# Substitutions in a minibinder against a PARP-type domain-containing protein

The target is a PARP-type domain-containing protein.

Target sequence: MFISETKHTARKAHRCDYCRGTIPAGTSYLNISGKWQGDFYSARGHTDCRDLWLALYDEYADHGEGMAFDLPEVISDLVSPQEAQESLDAQRGYFPHAVNRLEWSLRRWLADDDAEGGAHV

Starting minibinder: QRLFILEFGGNYVYLDEGAFLEYYELIQNGEEEAVYREFATVIAISSADDDADDEEDALRALLRSASDEDASEAFQRIFEEMYEEYRRRRQ

Computed backbone of the complex, before any changes:
């Protein structure tokens, strides 16, 4: 895992690669680059989503492989909806807006007890 | 901590243990210029503005620095210091 980051101000809206939410024009964000499996990559993220990602790293990172940026995918792959909600509730006091955006991205999965009948949102 | 953090001006670089040790080994095996160039390339990309003009200027400045032998030696010293701290914590 190799990550480089620099703080930028958005000239237009971007998508956060951590939470899948919007980075509004005129707001501060992290411009990110690195190398993964021999390939250069670039990404963008909210600063508070990066901080949440770091807080979760010690808990979720695989040994020697690192952790993906896309938190909805990481969480839904590793824990149950109940475990995810407990973790997010523990982080809400520190990262309220990142948690809110992440809960929105996970909303169908977190409410899975009603999803058996069809395509609910 | 499972992350190694390096600071270069206004840029932060994060490495996991596996990546850090791999780059350290390359440096010890005489590949320090290639490692420095890779870091300079990655840092230049993250430092680039949304505006293409600013990105081109930033990339040109960083890539010019990447080929500097003195800068490569300073970069290698940073890795050596971090490795000594890493070993100290494991003792």
């Amino acid at each position: 895992m190799f990550i480089s980051e620099t703080k930028h101000t958005a000239r237009k809206a971007h998508r956060c690669d951590y939470c899948r939410g919007t980075i509004p024009a005129g707001t501060s964000y992290l411009n990110i680059s690195g190398k993964w499996q021999g390939d250069f990559y670039s990404a963008r993220g909210h600063t508070d989503c990066r901080d949440l990602w770091l807080a979760l790293y010690d808990e979720y990172a695989d040994h020697g492989e690192g952790m993906a940026f896309d938190l909805p995918e990481v969480i839904s792959d590793l824990v149950s909806p109940q475990e995810a909600q407990e973790s997010l509730d523990a982080q809400r006091g520190y990262f309220p807006h990142a948690v809110n955006r992440l809960e929105w991205s996970l909303r169908r999965w977190l409410a899975d007890d009603d999803a058996e009948g069809g395509a609910h949102v | 901590q499972r992350l190694f953090i390096l600071e270069f001006g206004g840029n932060y670089v994060y490495l996991d243990e596996g990546a850090f040790l791999e780059y350290y080994e390359l440096i010890q095996n005489g590949e320090e210029e290639a490692v420095y160039r890779e870091f300079a390339t990655v840092i230049a990309i993250s430092s680039a503005d949304d505006d293409a003009d600013d990105e081109e200027d930033a990339l040109r400045a960083l890539l010019r620095s990447a080929s500097d032998e003195d800068a490569s030696e300073a970069f290698q010293r940073i890795f050596e210091e971090m490795y000594e701290e890493y070993r100290r914590r494991r003792q």

Nothing here has been tested at the bench: the structures and all changes in binding are computational predictions.

## R2S

Binder Arg2 sits in a loop and only grazes target Tyr57, Asp58 and Ala61. With serine in its place, the variant ranks about level with the starting design, which remains the baseline. Ser2 makes no lasting contact with the target, and the arginine probably had little to contribute.

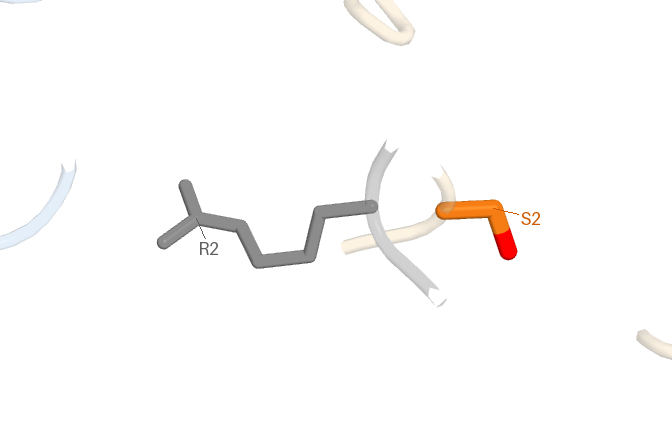
R2S, with the old binder laid onto the new pose and no target residue near enough to draw; close-ups show the old side chain in gray, the new one in orange and target residues in blue. Only one of the repeated predictions is pictured each time, with dashes for its possible hydrogen bonds; only those that persist from model to model count as bonds in the text.

## A48I

Binder Ala48, also in a loop, hydrogen-bonds through its backbone to target Asn31. Isoleucine leaves the ranking essentially unchanged and is not kept. Ile48 makes the same bond, while binder Thr41 loses contact with target Phe40. A position that works through its backbone may have little use for extra hydrophobic bulk.

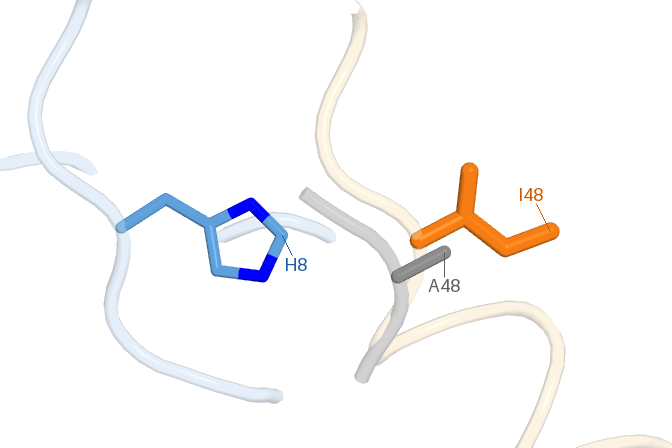
A48I beside target His8.

## F39I

Phe39, in the binder's second helix, rests against target Phe2. The isoleucine variant is expected to be a much weaker binder. It cannot be placed reliably on the target, so its contacts are unknown. A short, branched side chain plausibly cannot replace the reach and broad face of the ring.

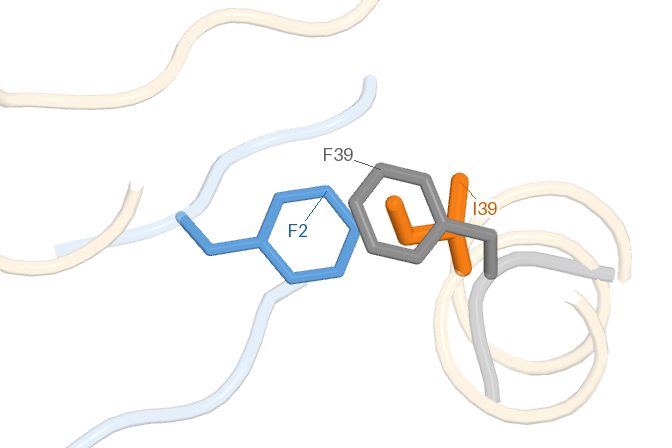
F39I with target Phe2.

## D16L

Binder Asp16, in a loop, lies against target Met1, pairs with it backbone to backbone and makes a further hydrogen bond to its main chain. Substituting leucine ranks the design lower. The bound arrangement is uncertain, but leucine's side chain cannot accept a hydrogen bond as aspartate's does, which may account for the decline.

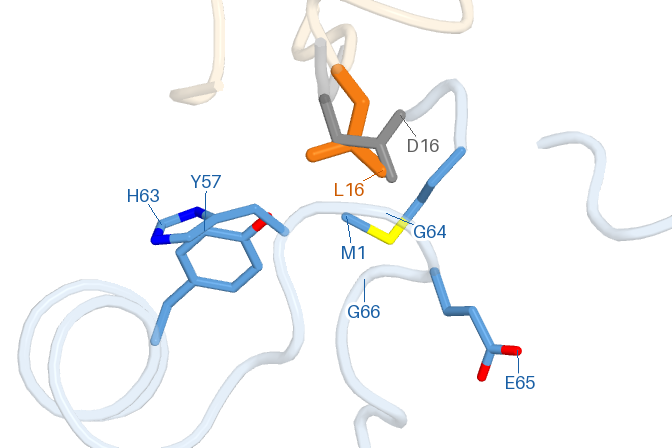
D16L with target Met1, Tyr57 and the loop from His63 to Gly66.

## D16K

Lysine now replaces the same aspartate bonded to target Met1. This variant ranks far lower, and no dependable pose emerges. Met1 begins the modelled target chain, where a backbone amino group would suit a carboxylate, so reversing the binder's charge may turn an attraction into a repulsion.

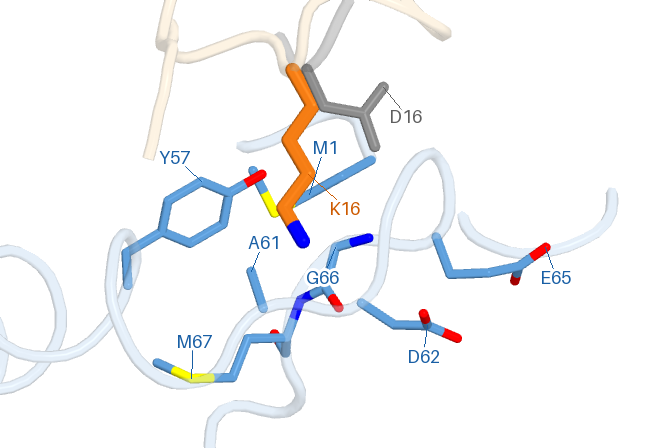
D16K laid onto the earlier design's pose, with target residues including Met1, Tyr57, Asp62 and Glu65.

## Y14H

Tyr14, on the binder's second strand, pairs its backbone with target Ile3, packs against Ile3 and Glu5, and hydrogen-bonds to Glu5 and Arg50. Histidine here is expected to give a weaker binder.

His14 preserves the backbone pairing and the Glu5 contacts, but loses the packing against Ile3 and the bond to Arg50. The smaller ring seems unable to span the same stretch of target.

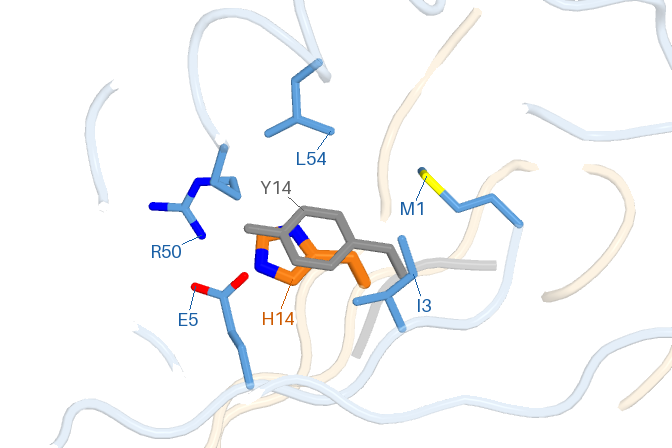
Y14H among target Met1, Ile3, Glu5, Arg50 and Leu54.

## I45H

Ile45, in the binder's second helix, leans on target Ser33. The histidine variant ranks higher and becomes the baseline.

His45 keeps the Ser33 contact, adds packing against target Phe40 and makes a backbone hydrogen bond to Asn31. A flat, polar ring plausibly suits a spot bordered by both a hydroxyl and an aromatic group. Elsewhere, binder Asp16 gains a bond to the backbone of target Gly66 and binder Ala19 meets target Met1, although binder Leu3 and Asn11 give up some contacts.

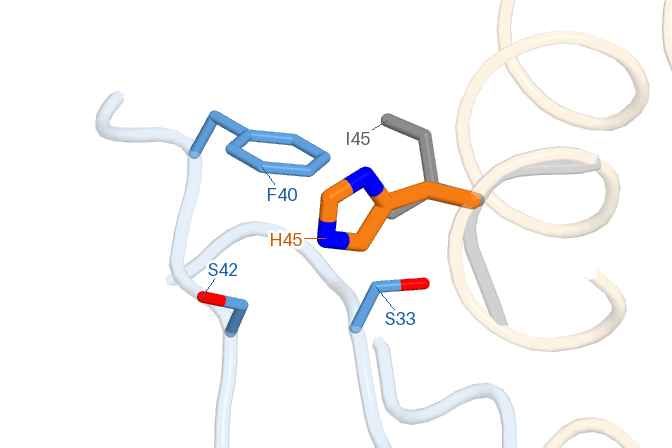
I45H with target Ser33, Phe40 and Ser42.

## V42L

Binder Val42, a helical turn from His45, fits against target Phe2, Ser33 and Gly34, with a backbone hydrogen bond to Ser33. Lengthening it to leucine drops the variant far below the new baseline.

Leu42 retains most of these contacts but trades packing against Ser33 for Phe40, and the recently gained contacts of binder Asp16 and Ala19 disappear. The larger side chain may crowd a snug site, though the contact changes alone look modest for so large a fall.

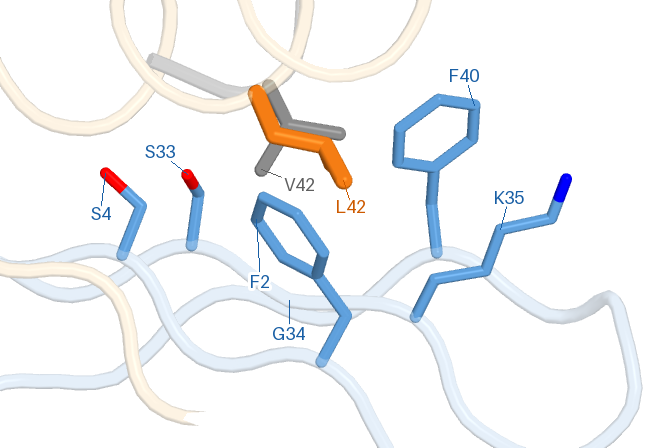
V42L surrounded by target Phe2, Ser4, Ser33, Gly34, Lys35 and Phe40.

## D16L again

In the current baseline, binder Asp16 hydrogen-bonds to the backbones of both target Met1 and Gly66. Leucine is once more expected to make a weaker binder.

This time the contacts can be read. Leu16 keeps the backbone pairing with Met1 and packs against target Met1 and Tyr57, but aspartate's additional hydrogen bonds are gone. The new hydrophobic contact apparently does not make up for them.

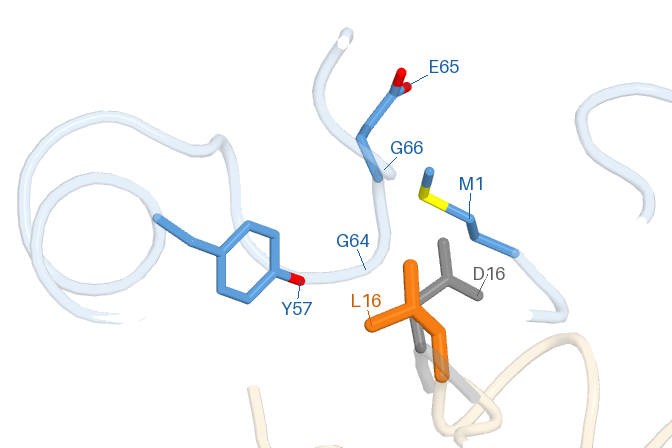
D16L with target Met1, Tyr57, Gly64, Glu65 and Gly66.

## F39L

Binder Phe39, the helix residue lying against target Phe2, is changed to leucine. The result ranks far lower, with no trustworthy placement on the target. Since leucine and isoleucine both fare badly, hydrophobicity alone appears insufficient, and the size or flat shape of the aromatic ring probably matters.

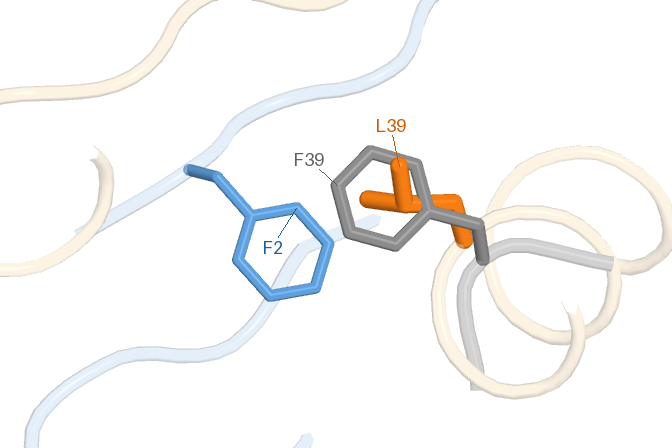
F39L with target Phe2.

## Y23K

Tyr23 reaches target Phe2 from the binder's first helix. A much weaker binder is expected when it becomes lysine. Lys23 has no steady contact with the target, and although binder Glu38 now touches Phe2, that does not compensate. A flexible, charged side chain is likely a poor cover for a phenyl ring.

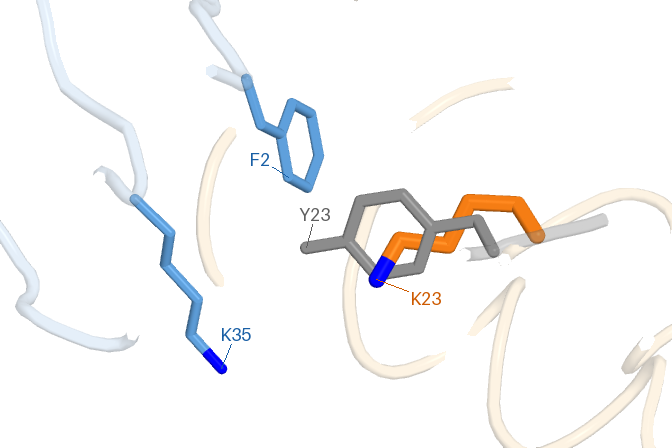
Y23K with target Phe2 and Lys35.

## S47N

Ser47, at the end of the binder's second helix, makes only glancing contact with target Thr6 and His8. Asparagine ranks about the same, so the baseline keeps serine.

Asn47 does hydrogen-bond to Thr6, and binder Asp51 forms a salt bridge with target Arg11. Polar groups must give up bonds to water in order to pair, which may explain why these additions bring no clear benefit.

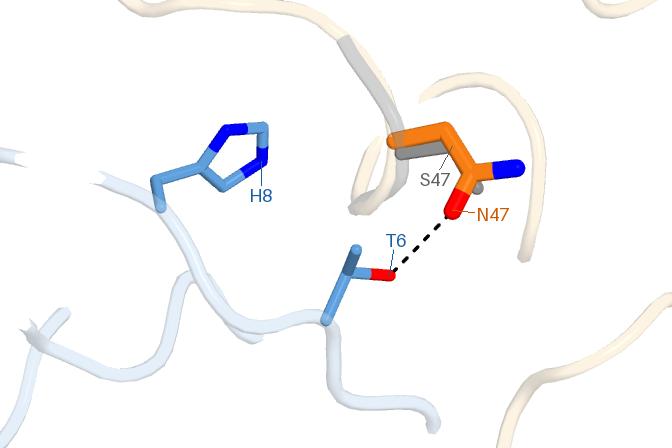
S47N beside target Thr6 and His8.

## V42N

Asparagine takes the place of binder Val42, which packs against target Phe2, Ser33 and Gly34. The variant ranks lower.

Asn42 still touches Phe2 and hydrogen-bonds to Ser33, but no longer packs against Ser33 or Gly34. Binder Asp16 and Ala19 lose the same contacts as with leucine. Together, the two substitutions suggest that this site prefers a side chain that is both compact and nonpolar.

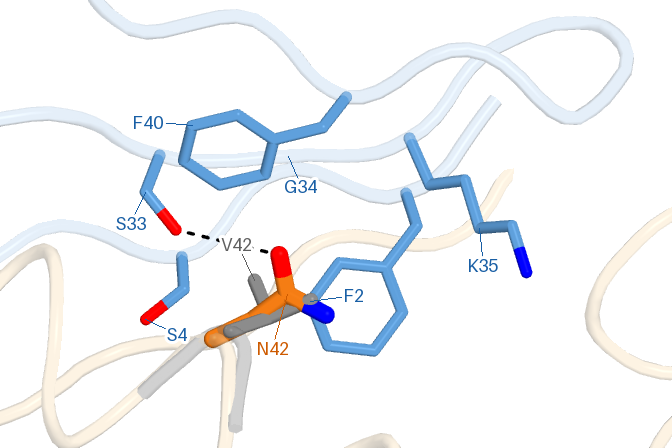
V42N surrounded by target Phe2, Ser4, Ser33, Gly34, Lys35 and Phe40.

## L15I

Leu15, on the binder's second strand, is another partner of target Phe2. Its isomer isoleucine is expected to yield a far weaker binder. Ile15 only brushes target Met1 and Phe2. Moving the branch point closer to the backbone probably withdraws the part of the side chain that met the ring, even though size and hydrophobicity hardly change.

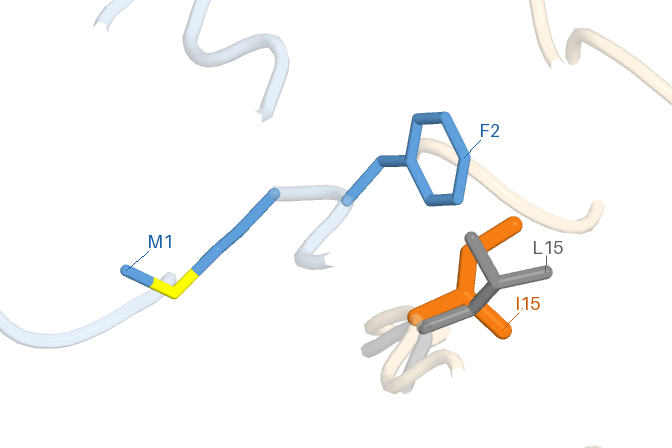
L15I with target Met1 and Phe2.

## D16Y

Tyrosine replaces binder Asp16, the loop residue bonded to the backbones of target Met1 and Gly66. The design ranks far lower, and its position on the target is unresolved. With aliphatic, basic and aromatic replacements all falling behind, the likeliest reading is that this site favors a small, negatively charged hydrogen-bond acceptor.

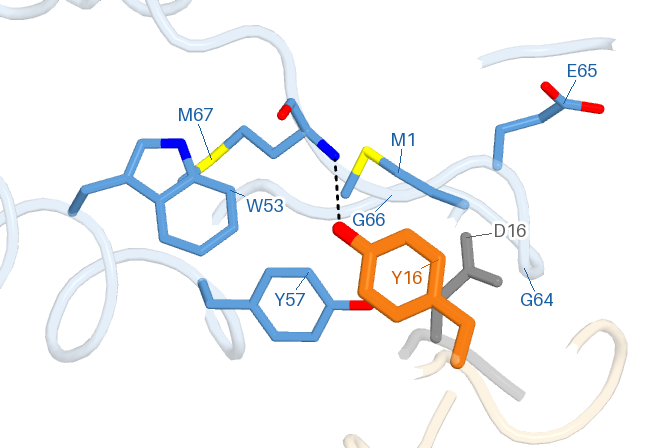
D16Y with target Met1, Trp53, Tyr57 and Gly64 through Met67.

## Y12R

In this baseline, Tyr12 on the binder's second strand only skims target Ile3, Ser4 and Glu5. The arginine variant is expected to be a stronger binder, and Y12R is carried forward with I45H.

Arg12 packs against Glu5 and pairs with its backbone, restoring contacts that tyrosine made in the starting design, while binder Asn11 regains its bond to target Ser4. Attraction to the acidic Glu5 may help seat the strand, although no salt bridge is seen. The gain comes despite the like charge of nearby target Arg50 and some lost contacts, including that between binder Asp16 and target Gly66.

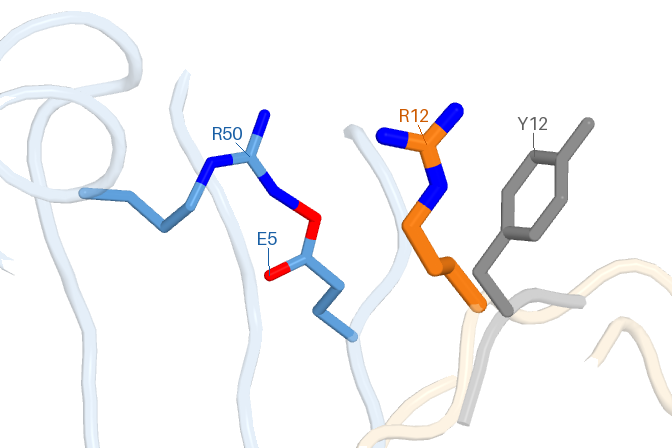
Y12R with target Glu5 and Arg50.

## A19Y

Ala19, in the binder's first helix, now scarcely reaches target Met1. Tyrosine lifts the design higher in the ranking and joins the baseline.

Tyr19 packs against target Met1, Phe2, Lys35 and Trp36, and hydrogen-bonds to the backbones of Gln37 and Gly38. The ring appears to fill space that alanine left empty, while the hydroxyl finds polar partners in the adjoining target loop. Elsewhere, binder Gln1 picks up contact with target His63.

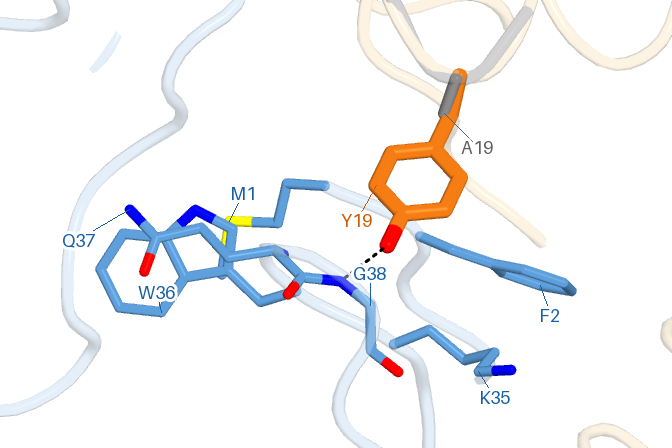
A19Y among target Met1, Phe2, Lys35, Trp36, Gln37 and Gly38.

## L3I

Binder Leu3, in a loop, lies against target Tyr57. With isoleucine there, the variant ranks far lower and is set aside.

Ile3 still touches Tyr57 and adds target Trp53. Meanwhile, binder Tyr19 loses its bond to target Gln37, and binder Val42 its packing against target Gly34. The altered branching may shift how the binder sits, but the contacts do not clearly explain the size of the drop.

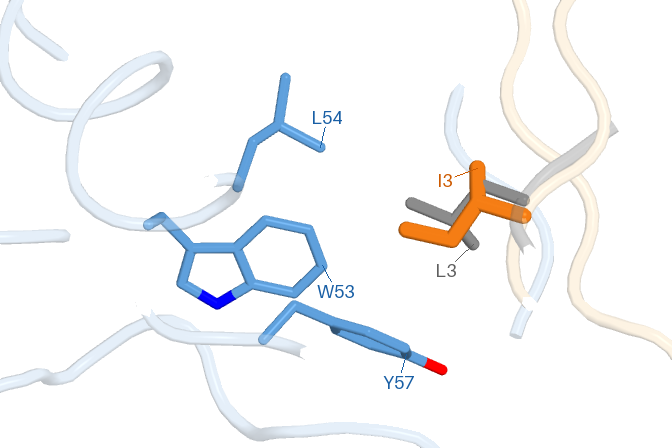
L3I with target Trp53, Leu54 and Tyr57.

## The resulting design

The best design carries Y12R/A19Y/I45H. It ranks far higher than the starting minibinder, and its interface is predicted with confidence.

Final sequence: QRLFILEFGGNRVYLDEGYFLEYYELIQNGEEEAVYREFATVIAHSSADDDADDEEDALRALLRSASDEDASEAFQRIFEEMYEEYRRRRQ

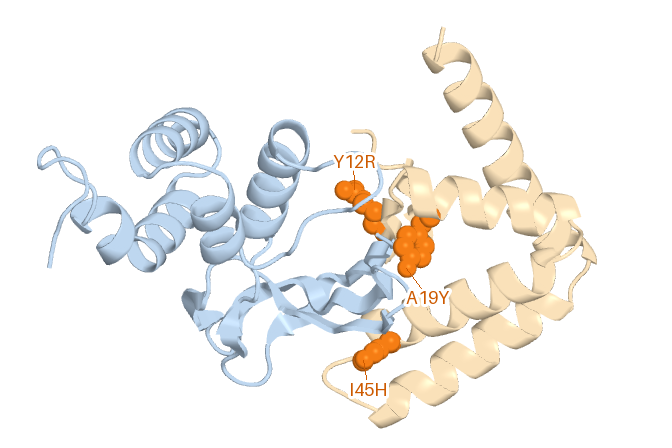
The whole final complex, with the target in pale blue, the binder in pale orange and the side chains of Y12R/A19Y/I45H as orange spheres.

## What this target wants from a binder

The predictions favor a closely fitted hydrophobic enclosure around target Phe2, built from binder Val13, Leu15, Tyr19, Tyr23, Phe39 and Val42. Among the residues tried, they prefer aromatic rings at positions 23 and 39, leucine at 15 and the compact valine at 42. At 19, tyrosine offers both packing and hydrogen bonds to the target's backbone.

They also favor backbone pairing of binder positions 12, 14 and 16 with target Glu5, Ile3 and Met1. Side chains still matter along this stretch: arginine at 12 beside target Glu5, tyrosine at 14 to reach target Arg50, and aspartate at 16 to bond with Met1. On the second helix, histidine at 45 suits the partly polar, partly aromatic patch of target Ser33 and Phe40.

The predictions argue against removing the rings around target Phe2, making binder position 42 larger or polar, and replacing Asp16 with a hydrophobic, bulky or positive residue. Even exchanging leucine for isoleucine is costly at binder positions 3 and 15, whereas the substitutions tried at 2, 47 and 48 make little difference.